# Fitting a minibinder to a GNAT acetyltransferase

How does a binder cover greasy side chains without stranding the charged and polar groups beside them? That is the problem posed by this site on a GNAT-family acetyltransferase. All structures and binding effects here are inferred by computation, not observed.

Target: MQGTVRLRKSAGPPGTGSARVTSVQTIRTARADELTEVQRIEVASGAPFREIGMTWVADMPPLPLDVLAAARRAGRVLVTVDPDDRPIAFVVVDLVDGCAHVQQLSVDPAYARQGIGRRLLDAVAERAAGEGLPALTLTTFRSVPWNGPYYARCGFRELVGAEVTPGLVELLAAEAALGLDPADRVAMRRAVG

Starting binder, 63 residues forming two helices and a connecting loop: MKKVIKMIEDLEQMIQNAKDFGERSEKTGILSESSALYILLVFAFRIESMSKDLQEQIKKEAQ

A model of the two together, with the target as the first chain:
Amino acid sequence: MQGTVRLRKSAGPPGTGSARVTSVQTIRTARADELTEVQRIEVASGAPFREIGMTWVADMPPLPLDVLAAARRAGRVLVTVDPDDRPIAFVVVDLVDGCAHVQQLSVDPAYARQGIGRRLLDAVAERAAGEGLPALTLTTFRSVPWNGPYYARCGFRELVGAEVTPGLVELLAAEAALGLDPADRVAMRRAVG
Amino acid sequence: MKKVIKMIEDLEQMIQNAKDFGERSEKTGILSESSALYILLVFAFRIESMSKDLQEQIKKEAQ
Repeated sequence: MQGTVRLRKSAGPPGTGSARVTSVQTIRTARADELTEVQRIEVASGAPFREIGMTWVADMPPLPLDVLAAARRAGRVLVTVDPDDRPIAFVVVDLVDGCAHVQQLSVDPAYARQGIGRRLLDAVAERAAGEGLPALTLTTFRSVPWNGPYYARCGFRELVGAEVTPGLVELLAAEAALGLDPADRVAMRRAVG
Repeated sequence: MKKVIKMIEDLEQMIQNAKDFGERSEKTGILSESSALYILLVFAFRIESMSKDLQEQIKKEAQ
């Protein structure tokens, strides 16, 4: 099991959406030679956090290559690709508390607001259902527009009190220990099937 | 001067938070060892960032 703190999920960032995908968007597992591009997407998608004053969050290093490689070998890194088969978004999934935990979800800001993140989450949900897992989970900023409100529109609901399972409790506790106000962070869940 | 003192106290608290996390993670075993190690690396990044901000504030007040 590999759960870690990722603070800057950006599936629906405030971007121009200036690059358009005009054909069916393919979702597949990442290839070994794509992991540096996955890192670039994570960094690029984090930039909007700087615009709202969360500079150290925006400046966090991307997931290390060895972490990405292990997740890829396990089939837990999915990418959305453009018509030239180049990654434009990705999701990394872990198993936490018996659920498919969305560890990181990033969409290249150039492709913002085209439903890419939602389709990635739907693909994760489909795989989770095939594996007999009951739900997707994640932690995110409650009120940042491309975080909590975005995931609510994608079928996630906030978990409160005893609904927060032990692994999620530990991840939120680590976030608080890093100096994040617990009132600003939330665990969310989306049922599968 | 009071700002620098506060920043030093915040940095010391962050270091203590990282130690407390490591001890809790080892005792509980809820997170895997690799997960705990990676979170400690995030603490290291955070501490480095705070140290950089402190250095800049000290330079600012020295002028």

Each step edits the parent, the best design so far, and the edits are discarded unless they yield a new parent. Edited residues belong to the binder, and the residues they touch belong to the target.

## Step 1: I39M

Problem: Ile39, in the second helix, packs against the target's Thr4, Val5 and Ala174. How does I39M compare with the parent?

Solution: It falls behind in predicted binding. Met39 touches Val5 and Leu178 instead, and binder Phe21, Leu31 and Ser32 lose contacts, suggesting that methionine unsettles this arrangement.

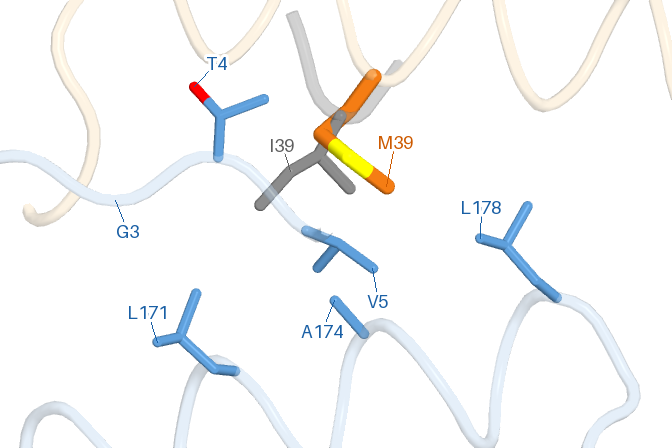
I39M near target Thr4, Val5, Ala174 and Leu178, with the old side chain gray, the new orange and the target blue. Throughout, dashed lines are the polar contacts of just the one model drawn; the text counts only contacts that most of the models share.

## Step 2: F43H

Problem: Phe43, also in the second helix, rests on target Ala177 and Leu178. Does F43H hold more tightly?

Solution: Seemingly not; its predicted grip loosens greatly. His43 keeps only Leu178. A smaller, polar ring probably suits this greasy patch poorly.

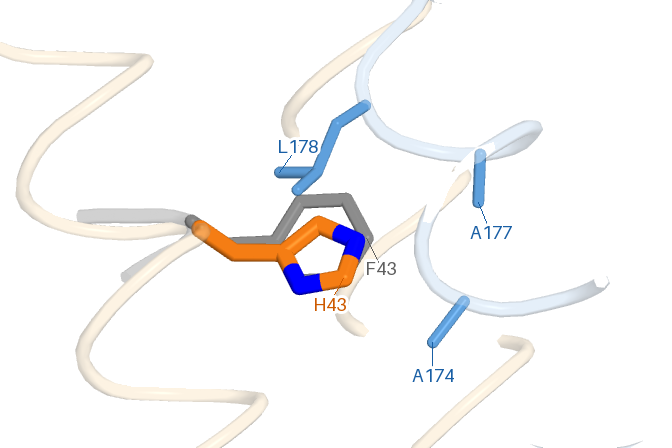
F43H beside target Ala174, Ala177 and Leu178.

## Step 3: L31A and F43L

Problem: Loop residue Leu31 leans on target Glu170, and Phe43 on Ala177 and Leu178. How would you characterise binding with L31A and F43L?

Solution: Badly impaired, by prediction. Ala31 has no lasting contact, Leu43 reaches only Leu178, and the binder shifts. Either shortened side chain could be responsible.

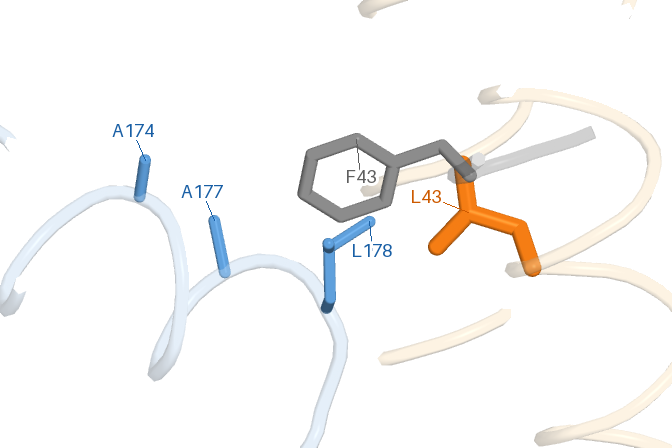
F43L beside target Ala174, Ala177 and Leu178.

## Step 4: R46S

Problem: Arg46, in the second helix, lies against target Trp56 and Leu178. What affinity change is expected from R46S?

Solution: A decrease. Ser46 scarcely reaches either, apparently lacking the carbon surface that arginine offers.

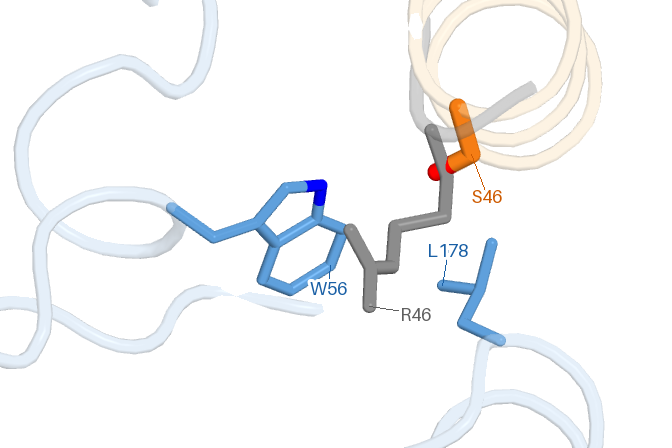
R46S beside target Trp56 and Leu178.

## Step 5: F43L and F45L

Problem: Phe43 covers target Ala177 and Leu178, while nearby Phe45 covers Asp59, Met60 and Pro61. What consequence do F43L and F45L have?

Solution: Predicted binding becomes much weaker. Leu43 retains only Leu178, and Leu45 only Pro61. Broad rings seem to cover these surfaces better, though the two effects cannot be separated.

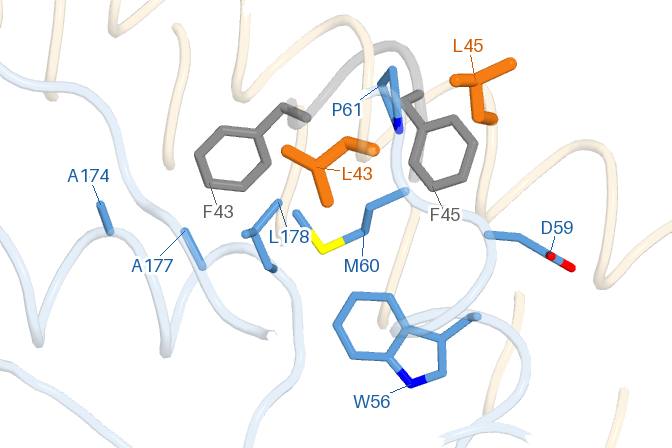
F43L and F45L near target Met60, Pro61, Ala177 and Leu178.

## Step 6: N17V

Problem: Asn17, in the first helix, touches target Ala177 and hydrogen-bonds to its backbone. How does N17V stack up?

Solution: Far behind in predicted binding, with no reliable placement on the target. Valine's side chain cannot make that hydrogen bond, a plausible but uncertain cause.

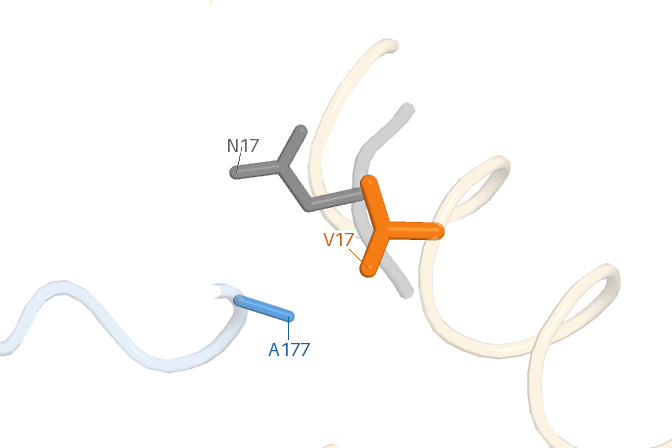
N17V beside target Ala177.

## Step 7: M14L

Problem: Met14, in the first helix, meets target Leu178. Does M14L hold more tightly?

Solution: Seemingly not; the modelled grip loosens. Leu14 still meets Leu178, but binder Arg46 loses it and binder Ser35 stops packing on target Gly3. Branching may disturb the fit.

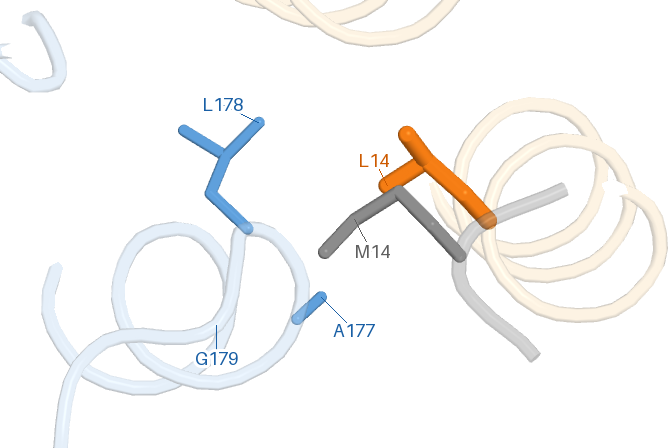
M14L beside target Ala177, Leu178 and Gly179.

## Step 8: R24K and R46V

Problem: Arg24, in the first helix, forms a salt bridge with target Glu170, and Arg46 touches Trp56 and Leu178. How does binding fare with R24K and R46V?

Solution: It is predicted to improve, giving a new parent. Lys24 packs on Glu170, and Val46 keeps Trp56. The binder shifts: its Ser32 and Ser35 trade hydrogen bonds to the target's N-terminal backbone for bonds to Asp94, and its Thr28 bonds to Glu170. This reseating may explain the gain, which neither edit can claim alone.

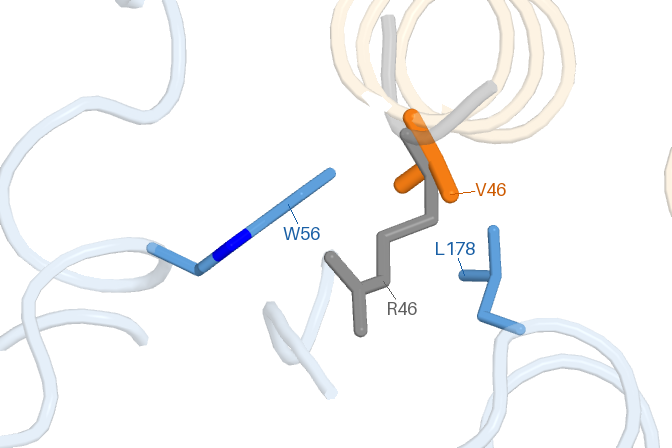
R46V beside target Trp56 and Leu178.

## Step 9: I30V and L37V

Problem: Ile30, in the loop, touches target Pro166, while Leu37, in the second helix, grazes Asp66 and Val67. What affinity change is expected from I30V and L37V?

Solution: A decrease. Val30 touches Pro166 and Glu170, and Val37 nothing consistently. These contacts do not clearly explain the decline.

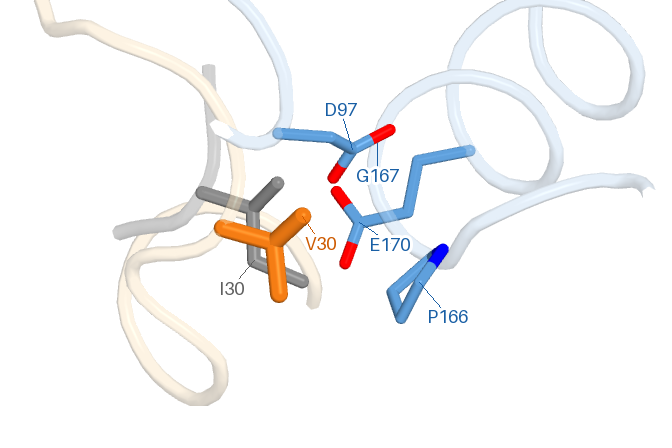
I30V near target Pro166, Gly167 and Glu170.

## Step 10: S35V and V46R

Problem: Ser35, in the second helix, hydrogen-bonds to target Asp94, and Val46 touches Trp56. What consequence do S35V and V46R have?

Solution: Predicted binding becomes stronger, and this variant becomes the parent. Val35 packs against Asp94, while Arg46 keeps Trp56 and hydrogen-bonds to the Leu178 backbone. Together they apparently outweigh the bonds to Asp94 lost at binder positions 32 and 35.

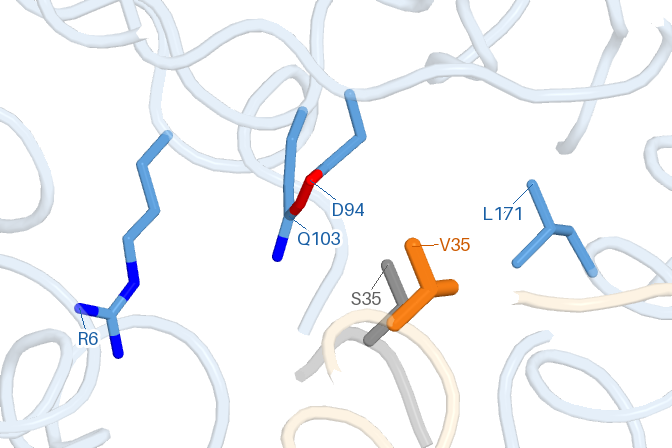
S35V near target Asp94, Gln103 and Leu171.

## Step 11: L31K and Y38T

Problem: Leu31 now nestles against target Gly167, Glu170 and Leu171, and Tyr38, in the second helix, against Met1 and Leu63. How do L31K and Y38T compare with the parent?

Solution: Far behind in predicted binding. Lys31 merely brushes Gln2, Thr38 meets Thr4 and Val67, and the binder moves. Adding charge to the loop or removing the ring could each dislodge it.

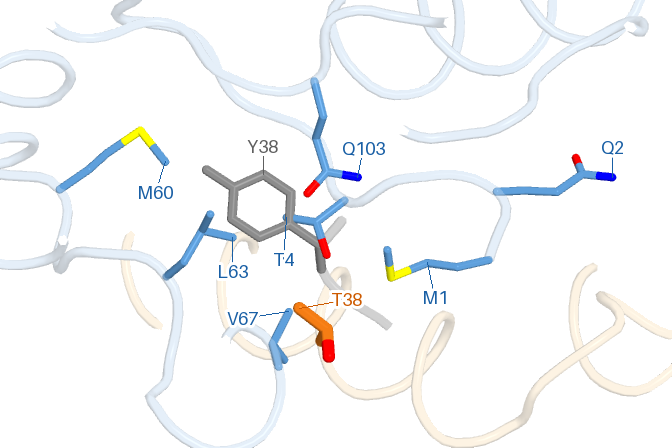
Y38T near target Met1, Thr4, Leu63 and Val67.

## Step 12: F43A

Problem: Phe43 still rests on target Ala177 and Leu178. Does F43A hold more tightly?

Solution: Seemingly not; the predicted grip is far looser. Ala43 hardly reaches Leu178, and binder Arg46 loses its backbone bond there. A methyl group probably leaves the patch uncovered.

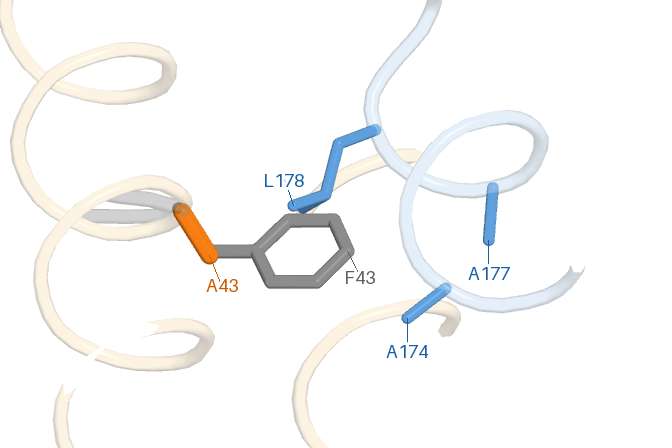
F43A beside target Ala174, Ala177 and Leu178.

## Step 13: L31M

Problem: Leu31 sits against target Gly167, Glu170 and Leu171. How would you characterise binding with L31M?

Solution: Severely impaired, by prediction. Met31 finds no stable partner, the binder shifts, and its Phe21, Thr28 and Ile30 lose contacts. Leucine's branched shape seems to matter beyond its greasiness.

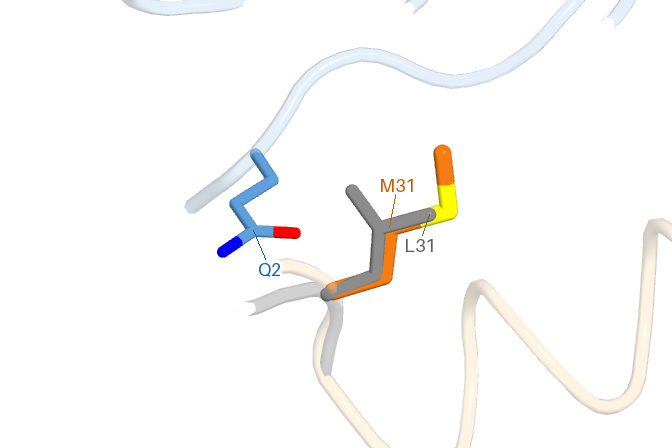
L31M near target Gln2, with the old binder laid onto the new pose.

## Step 14: V35Y and F43M

Problem: Val35 touches target Asp94, and Phe43 touches Ala177 and Leu178. What affinity change is expected from V35Y and F43M?

Solution: A large decrease. Tyr35 hydrogen-bonds to Gln2 and reaches Gln103 and Leu171, and Met43 keeps both partners, yet binder Leu31, Ile39 and Phe45 each lose a contact. Crowding at 35 or the missing ring at 43 may be responsible.

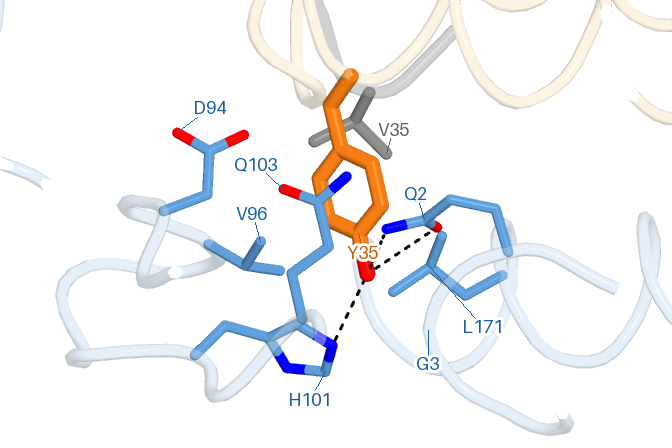
V35Y near target Gln2, Asp94, Gln103 and Leu171.

## Step 15: I39M

Problem: In the current parent, Ile39 packs only on target Ala174. What consequence does I39M have here?

Solution: Predicted binding becomes stronger, making this the parent. Met39 keeps Ala174, binder Val35 gains target Val96 and Leu171, and binder Val42 gains Trp56, although Arg46 loses its backbone bond. The same edit lost in step 1, so methionine's flexibility probably helps only in the altered setting.

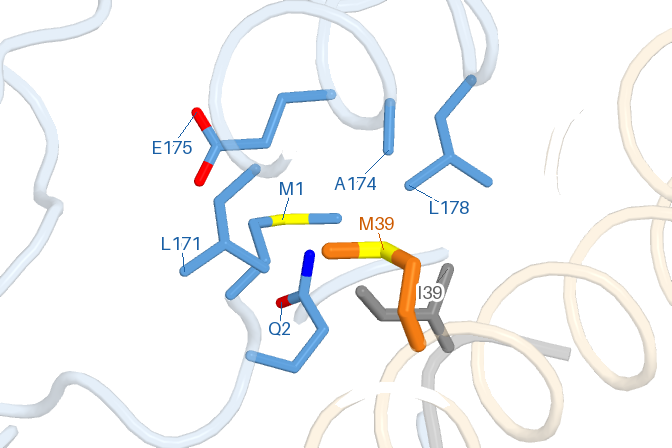
I39M near target Leu171, Ala174 and Leu178.

## Step 16: L31W and Y38W

Problem: Leu31 touches target Gly167, Glu170 and Leu171. Tyr38 now packs on Leu63, Val67 and Gln103 and hydrogen-bonds to Arg76 and Asp94. How do L31W and Y38W stack up?

Solution: Far behind in predicted binding. Trp31 meets Met1 and Leu171, and Trp38 meets Thr4 and Pro64. The larger rings may not fit, and tryptophan lacks tyrosine's hydroxyl.

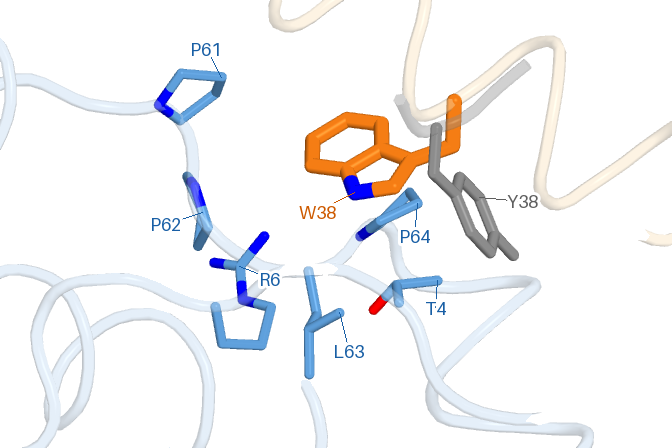
Y38W near target Thr4, Leu63 and Pro64, with the old binder laid onto the new pose.

## Step 17: K24I and S32G

Problem: Lys24 lies against target Glu170, and loop residue Ser32 skims Asp94 and Leu95. With K24I and S32G, does the binder hold more tightly?

Solution: Seemingly not; the modelled grip loosens sharply. Ile24 only grazes Glu170, Gly32 has no regular partner, and binder Tyr38 loses its bond to target Arg76. Lost positive charge or a floppier loop could explain it.

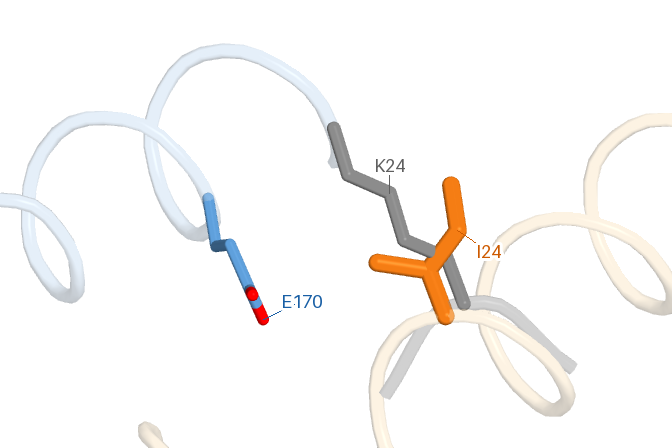
K24I beside target Glu170.

## Step 18: F43D and F45W

Problem: Phe43 covers target Ala174, Ala177 and Leu178, and Phe45 covers Trp56, Asp59, Met60 and Pro61. How does binding fare with F43D and F45W?

Solution: It is predicted to be badly impaired, and no dependable pose emerges. Burying aspartate against a greasy patch is a likely cost, but tryptophan's bulk may contribute.

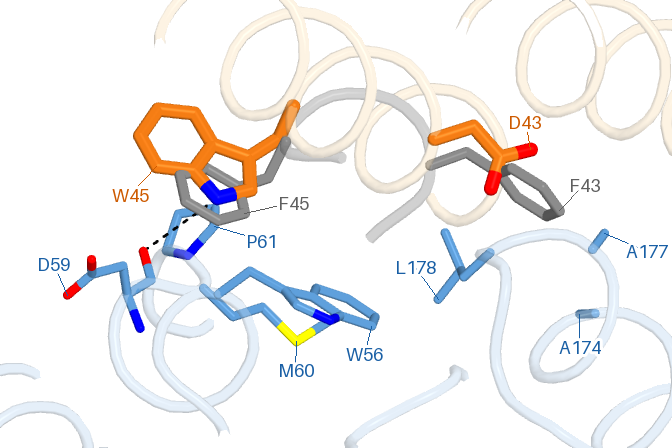
F43D and F45W near target Trp56, Met60, Ala177 and Leu178.

## What this target wants

The best design comes from step 15 and differs from the start by R24K, S35V and I39M. Its predicted binding is far better, and its interface is modelled with confidence.

Final binder: MKKVIKMIEDLEQMIQNAKDFGEKSEKTGILSESVALYMLLVFAFRIESMSKDLQEQIKKEAQ

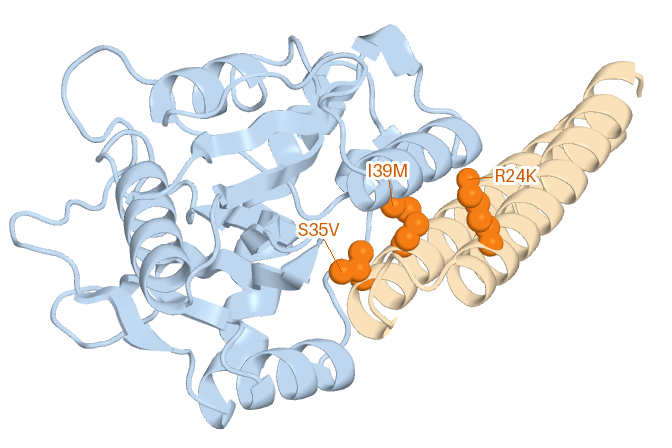
The final complex, with the target pale blue, the binder pale orange and the changed side chains as orange spheres.

The predictions favor hydrophobic cover along the target helix bearing Ala174, Ala177 and Leu178, supplied by binder Met14, Phe21, Phe43 and, in the final setting, Met39. Binder Leu31 fits beside target Gly167 and Leu171, and compact Val35 beside Val96. Target Trp56 and Met60 are covered by binder Val42 and Phe45, with Arg46 also lying against Trp56.

They also favor well-placed polar partners: binder Asn17 for the target's Ala177 backbone, Lys24 and Thr28 for Glu170, and Tyr38 for Arg76 and Asp94. Support for positions 24, 35, 38 and 45 comes only from paired edits, and for 21, 28 and 42 only from contacts.

They disfavor smaller or polar replacements for Phe43, valine at 17, serine at 46, and even the mild swaps M14L and L31M. Because the binder can reseat itself, an edit that loses on one parent may deserve another try on a later one.